Side-chain swaps in a nanobody against SpoVG

The target was the septation protein SpoVG from an unclassified Elusimicrobiota bacterium: MEITEVRITPRPEEKLKAYVDITLDSCFVVHNIRIVKLEKGLRVFMPARKKEDGTYKEIAHPITSDFRKRLEEKILAAYETKSKEIA

The starting binder was a 117-residue nanobody: DVQLVESGGGVVQPGGSLRLSCVASGYTDYILGMGWYRQAPGKEREKVAHIYYDGDTNYADSAKGRFTISRDESKNTVYLQMNSLRPEDTAAYYCRADLGFGNPSYWGQGTLVTVSS

The predicted pose of the binder on its target:
Amino acid sequence: MEITEVRITPRPEEKLKAYVDITLDSCFVVHNIRIVKLEKGLRVFMPARKKEDGTYKEIAHPITSDFRKRLEEKILAAYETKSKEIA
Amino acid sequence: DVQLVESGGGVVQPGGSLRLSCVASGYTDYILGMGWYRQAPGKEREKVAHIYYDGDTNYADSAKGRFTISRDESKNTVYLQMNSLRPEDTAAYYCRADLGFGNPSYWGQGTLVTVSS
Repeated sequence: MEITEVRITPRPEEKLKAYVDITLDSCFVVHNIRIVKLEKGLRVFMPARKKEDGTYKEIAHPITSDFRKRLEEKILAAYETKSKEIA
Repeated sequence: DVQLVESGGGVVQPGGSLRLSCVASGYTDYILGMGWYRQAPGKEREKVAHIYYDGDTNYADSAKGRFTISRDESKNTVYLQMNSLRPEDTAAYYCRADLGFGNPSYWGQGTLVTVSS
């Protein structure tokens, strides 16, 4: 499974840095991925719903460690590129 | 893996206050939210309050106006300030953390709160 496009929409917020869309194998899109600044650096969060019991449930996420790492790397690299373009 | 350690429980009189603390350690980078649940003897565990990574909060009706959840991200700590305590608040209070990427939720060992006259 290839990540064929990463689209970054930057946000002017202290913690929420961007929304992200990814395209998988040129045929499937995942919306509402977030880049969030935490104390230890930038982190990628999958789209999730708030449930009635007050918890979050992810609606789409990687299920293997290798794909999760590749996904995070591609997203963060695209964010850095986007940030340089704007600066 | 995340470890959660609660503290701050004890015995108080009706109308009193307590502040519970929950310290998260281990793999904390992907915590989506943390919260407090309680279980009285013979009852099911129920939500008390929850705080999300973006700062949004959610309270059970029984906690609104009396309890306040807050977070100190620098210490990976979530607090529950409990005011105007009632005997009905007597329970074991548990911290919960929800993590991303399909990880299970993690629970602490609990801290006992007893409200009695």

The site on the target spanned strand residues, including R34, V36, R43 to F45, K50, G54 to Y56 and E58, loop residues such as K15, D53 and L38 to K40, and helical R68 and E72. Numbering runs sequentially along each chain, not by an antibody scheme. Every structure and change in binding here was computed, not measured. Each step was compared with the parent, the best design up to that point.

In step 1, the N58L variant's predicted grip on the target was looser than the starting design's. The swap replaced a CDR2 amide with a hydrophobic side chain. Neither design could be placed reliably on the target, so contacts offered no explanation.

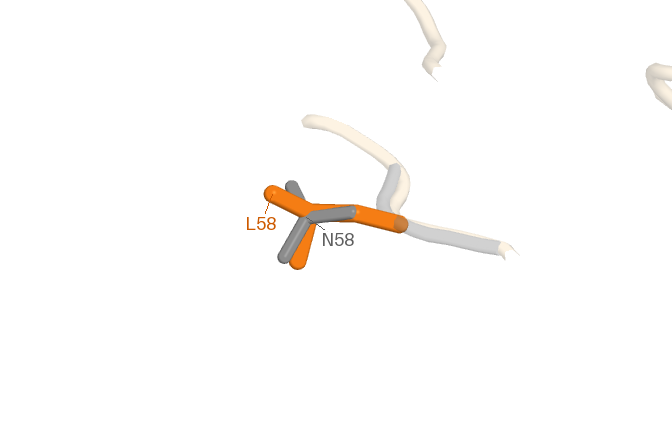
N58L, with the old binder laid onto the new pose and the old side chain gray, the new orange and target residues blue, though none is close enough to draw here. Here and below, any dashes link polar atoms that lie close in one sampled model; a bond that most other predictions lack is treated as absent in the text.

Step 2 introduced H50N, and the predicted verdict was improvement. The binder now had a credible pose, with its N50, in CDR2, resting against target G54. A small amide may fit beside that bare stretch of backbone more easily than a ring. This became the parent.

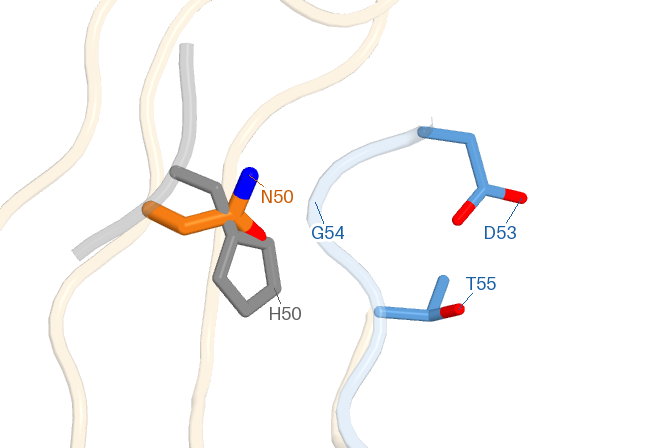
H50N with target D53, G54 and T55.

When step 3 introduced Y53V/D54H, the modelled complex was weaker. Binder Y53 had hydrogen-bonded to target R34 and lain against R34, V36, F45 and Y56, while binder D54 only grazed target K15 and R34. The variant had no dependable pose. Losing the ring or the negative charge could have been responsible.

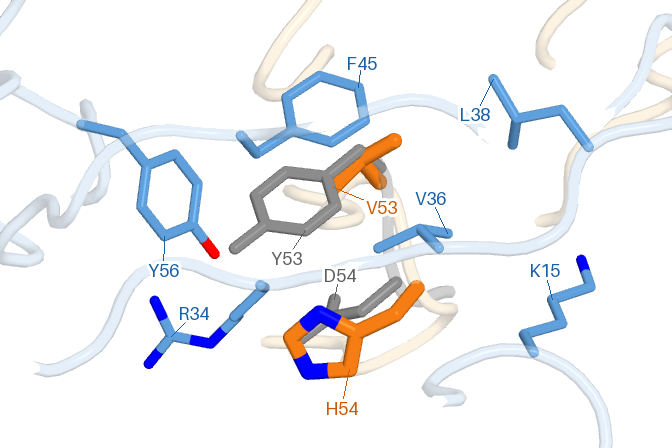
Y53V/D54H with target K15, R34, V36, L38, F45 and Y56.

Carrying Y53F/D98Y in step 4, the binder was predicted to bind far worse than the parent. Phenylalanine lacked the hydroxyl available to target R34. In CDR3, binder D98 had touched target T55 and hydrogen-bonded to the backbone of target Y56, in a space tyrosine might overfill. The pose became uncertain, and the swaps could not be judged separately.

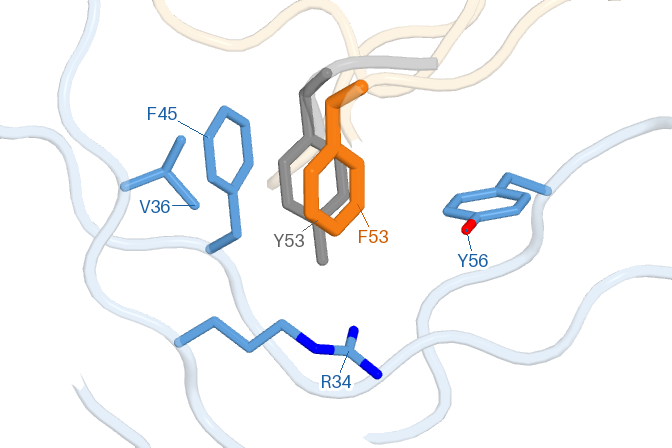
The Y53F swap with target R34, V36, F45 and Y56.

In step 5, the R96S complex was computed to hold together far less tightly than the parent's. Binder R96 had leaned on target T55, and with serine no convincing pose remained. That modest contact hardly explained the loss; the arginine may also have supported CDR3.

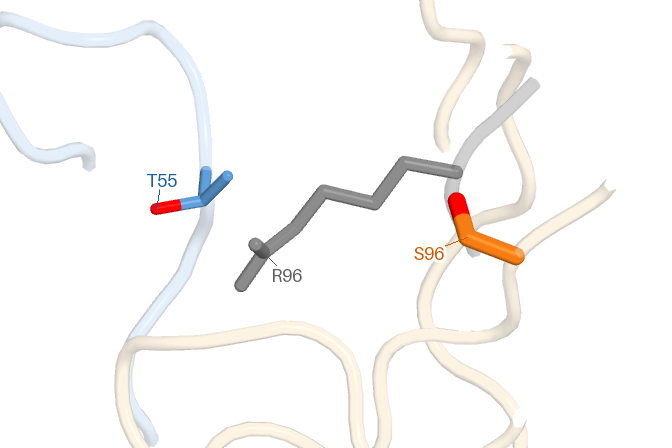
R96S with target T55.

In step 6, the Y52R/Y53F variant's predicted grip was looser than before. Binder Y52 had lain against target K50 and Y56 and hydrogen-bonded to the target's G54 backbone. The variant's placement was unresolved. Arginine might have been repelled by target K50, but the hydroxyl at binder position 53 was also missing.

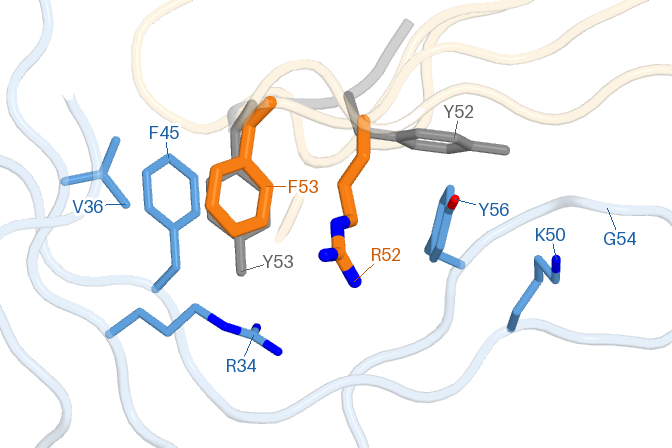
Y52R/Y53F with target R34, V36, F45, K50, G54 and Y56.

With L32K/D56Y in step 7, the predicted verdict was severe impairment. Binder L32, in CDR1, had nestled against target F45 and Y56, and binder D56 had formed a salt bridge with target K50. The swaps put a charge beside aromatic rings and removed an ion pair, leaving no trustworthy pose.

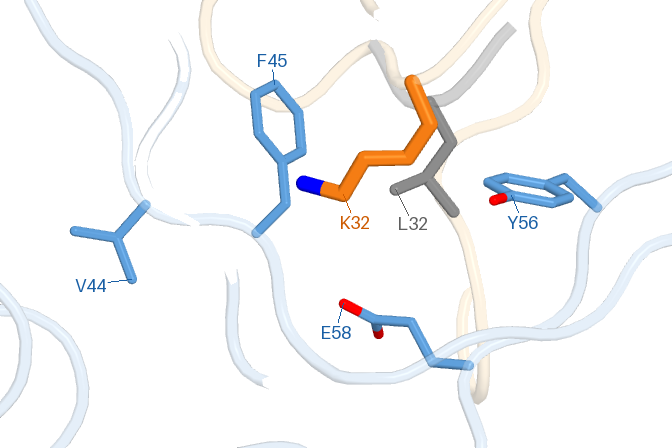
The L32K swap, with the variant laid onto the parent's pose, near target V44, F45, Y56 and E58.

When step 8 introduced L32R alone, the modelled complex was far weaker. Again the binder could not be placed. The rings of target F45 and Y56 apparently suited a compact hydrophobic neighbor better than a long, charged one, which is costly to strip of water.

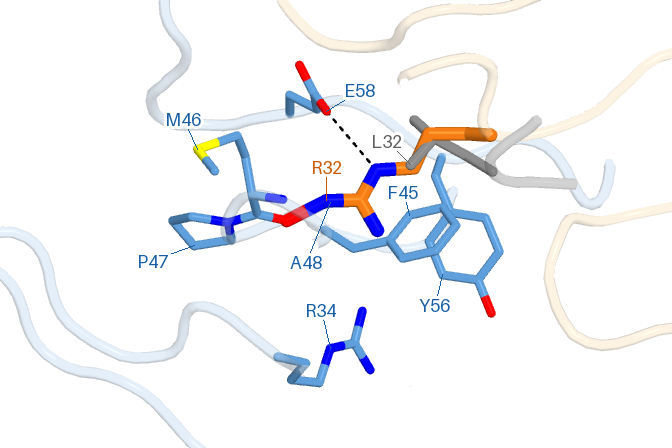
L32R with target R34, F45, M46, P47, A48, Y56 and E58.

Carrying Y52N in step 9, the binder was predicted to bind far better than the parent. Asparagine gave up the contact with target K50 but still met target Y56 and hydrogen-bonded to the G54 backbone. Nearby, binder N50 traded its packing on target G54 for a hydrogen bond to that backbone, binder D54 bonded to target Y56, and binder K47 replaced Y37 as partner to the target's D53 backbone. Binder R96 left target T55. The smaller side chain probably let CDR2 settle more snugly, and the swap was kept.

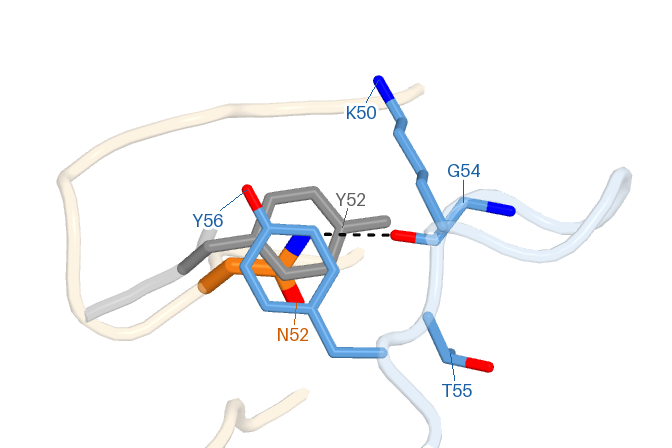
Y52N with target K50, G54, T55 and Y56.

In step 10, the Y53Q/D56N complex was computed to be far less tight than the new parent's. Binder Q53 touched only target F45, losing R34, V36 and Y56. Binder N56 reduced the salt bridge with target K50 to a hydrogen bond, and binder D54 lost its salt bridge to target R34. Glutamine plausibly covered the hydrophobic patch poorly, though it was not tested alone.

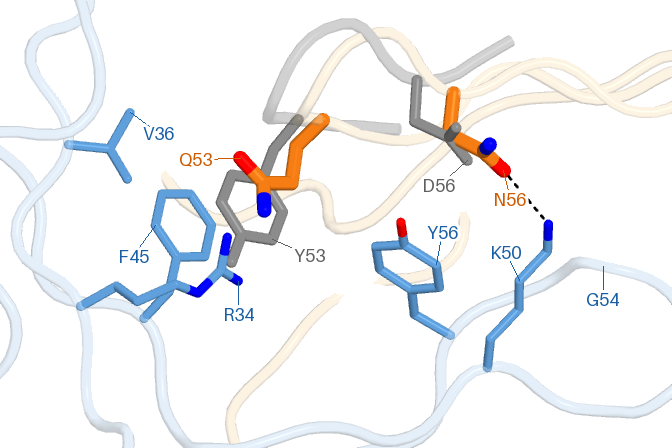
Y53Q/D56N with target R34, V36, F45, K50, G54 and Y56.

In step 11, the Y30F/D56T variant's predicted grip was looser than before. Binder F30 lay against target R68 and E72 but could not make tyrosine's hydrogen bond to E72. Binder T56 exchanged the salt bridge to target K50 for a hydrogen bond to target Y56. Which change mattered was unclear.

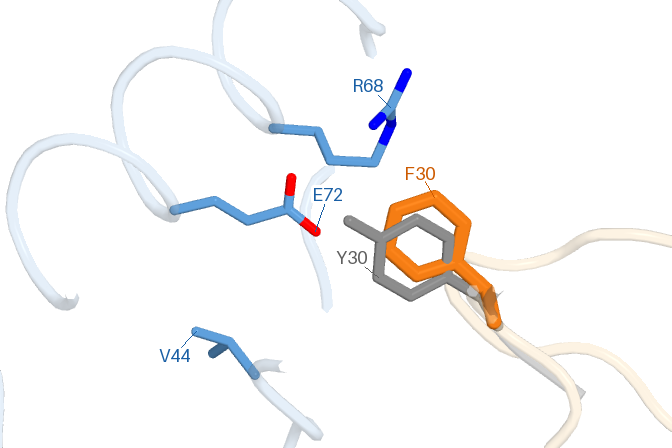
The Y30F swap with target V44, R68 and E72.

For G55D/G100A in step 12, the predicted verdict was improvement. Binder G55 had had no steady partner, whereas aspartate formed a salt bridge with target K15. Binder A100, like the glycine, only brushed target E58. In CDR1, D29 gained a backbone hydrogen bond to target R43, while Y30 gained contact with R43 and a bond to the target's V44 backbone. The new ion pair was a plausible cause, but alanine might also have stiffened CDR3. Both swaps were carried forward.

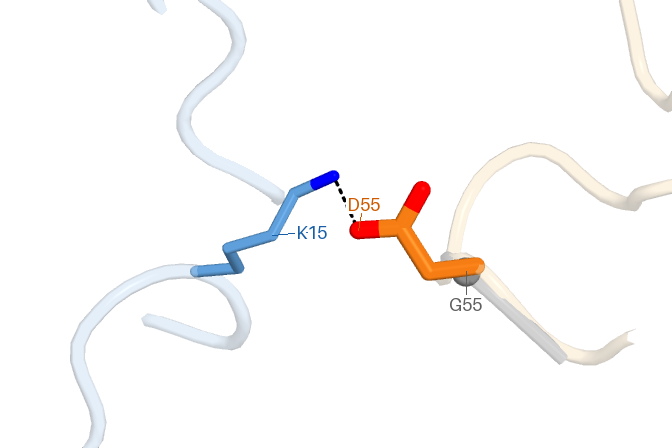
The G55D swap with target K15.

When step 13 introduced T28E/Y30L, the modelled complex was about as tight as the parent's. Binder E28 lost threonine's hydrogen bond to target K40. Binder L30 still touched target R43 and F45 but no longer V44 or E72. Binder D29 moved its salt bridge from target R43 to R68, perhaps compensating. The parent stayed.

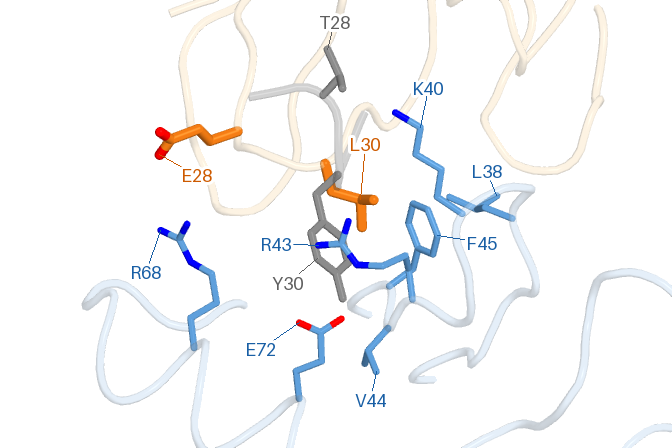
T28E/Y30L with target L38, K40, R43, V44, F45, R68 and E72.

Carrying A100N in step 14, the binder was predicted to bind worse than the parent. Asparagine only skimmed target V44, F45 and E58. Binder D29 gained a salt bridge to target K40, but the CDR1 contacts added in step 12 disappeared. The larger polar group may have crowded this spot without finding a partner.

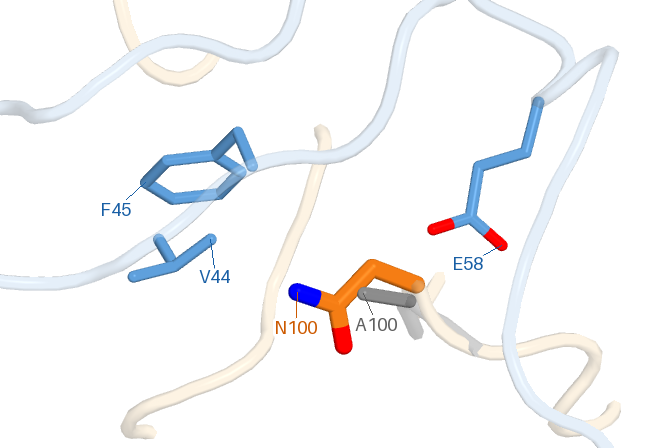
A100N with target V44, F45 and E58.

In step 15, the Y30D complex was computed to be about as tight as the parent's. The ring's contacts with target R43, V44, F45 and E72 gave way to a salt bridge with target R68, and binder D29 paired with target K40. Charge pairing seemed able to substitute for packing here, but the swap was not kept.

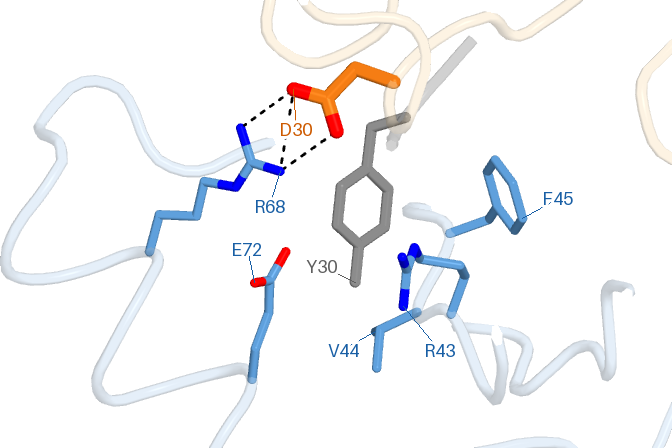
Y30D with target R43, V44, F45, R68 and E72.

In step 16, the T28K/Y53L variant's predicted grip was looser than before. Binder K28 put a positive charge near target K40, where threonine had hydrogen-bonded. Binder L53 kept target V36 and F45 and gained a backbone hydrogen bond to target K15, but lost R34 and Y56. Repulsion, reduced coverage or both may have contributed.

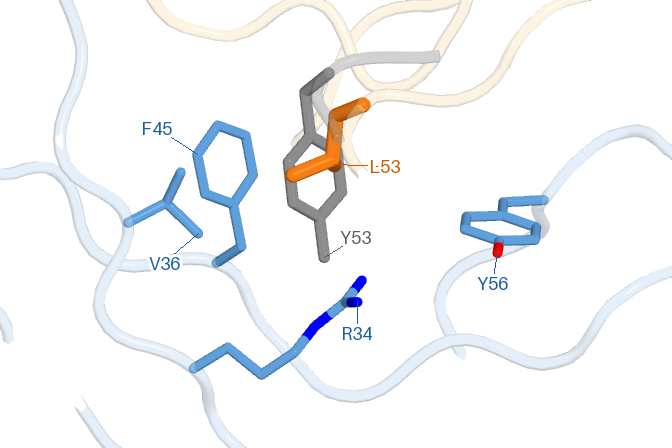
The Y53L swap with target R34, V36, F45 and Y56.

With Y27R in step 17, the predicted verdict was essentially no change. Binder Y27 had scarcely reached target R68, and arginine brought a like charge near it. Binder D29 lost its backbone bond to target R43, and binder Y30 left target V44. This edge of the interface appeared forgiving, and the parent was retained.

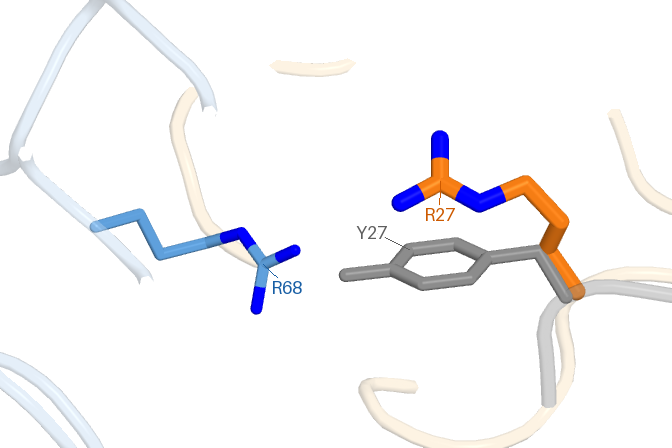
Y27R with target R68.

When step 18 introduced Y30N/Y53N, the modelled complex was far weaker. Binder N30 traded the ring's contacts for a hydrogen bond to target R68. Binder N53 still bonded to target R34 and touched F45, but lost V36 and Y56. The binder's framework residues S74 and N76 also released target E39 and K40. Given the tolerance already seen at binder position 30, suspicion fell on Y53N, though without proof.

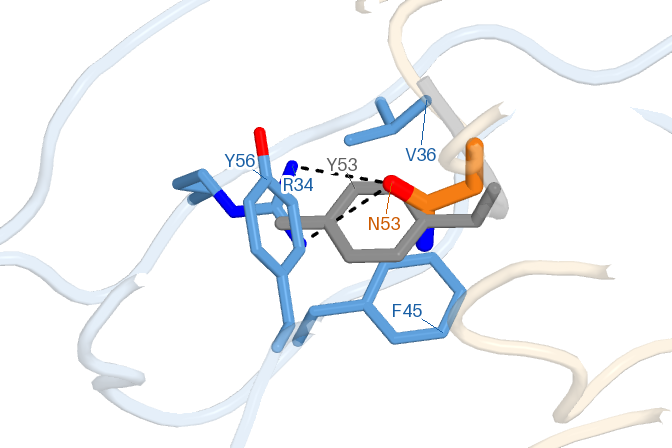
The Y53N swap with target R34, V36, F45 and Y56.

Carrying D56Y in step 19, the binder was predicted to bind much like the parent. Instead of a salt bridge to target K50, the ring lay against target K50 and G54. Binder N58 lost its hydrogen bonds to those residues, while binder N50 gained contact with target T55. The salt bridge thus seemed replaceable, pointing toward L32K as the problem in step 7, albeit in a different parent. The swap was not kept.

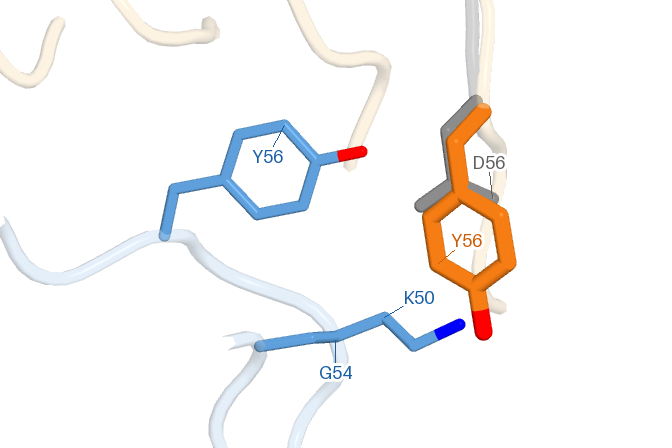
D56Y with target K50, G54 and Y56.

The best design was the step 12 variant, carrying H50N/Y52N/G55D/G100A. It had a well-defined modelled interface and was predicted to bind far better than the start: DVQLVESGGGVVQPGGSLRLSCVASGYTDYILGMGWYRQAPGKEREKVANINYDDDTNYADSAKGRFTISRDESKNTVYLQMNSLRPEDTAAYYCRADLAFGNPSYWGQGTLVTVSS

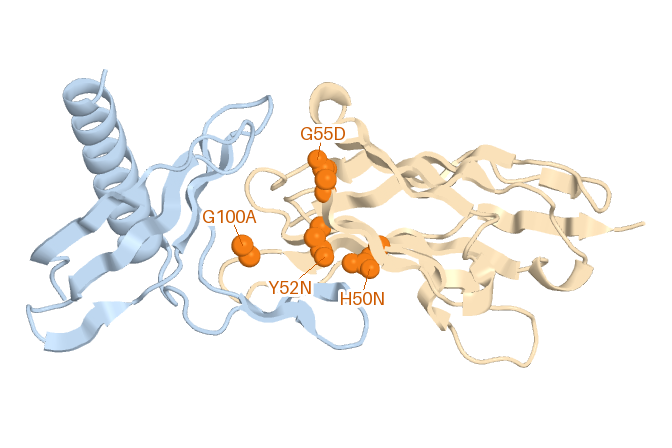
The final complex, with the target pale blue, the binder pale orange and side chains that differ from the start as orange spheres.

The predictions favored hydrophobic cover for the target's V36, F45 and Y56 patch, bordered by polar partners. At binder position 53 they favored tyrosine, which covered that patch and bonded to target R34; every replacement fared worse, although always alongside another swap. At binder position 32 they favored leucine against target F45. Small amides at binder positions 50 and 52 suited the target's G54 backbone, which binder N58 also engaged. Aspartates at binder positions 54, 55 and 56 matched target R34, K15 and K50, though tyrosine served about as well at 56.

Binder positions 27 and 30 were tolerant, while position 100 favored alanine over asparagine. Binder F101, against target M46, P62 and R68, and the framework contacts around target E39 and K40 also formed part of the interface but went untested. The predictions argued against putting a positive charge at binder position 32, shortening R96 to serine or giving up Y53, and, less firmly, against placing positive side chains beside the target's lysines.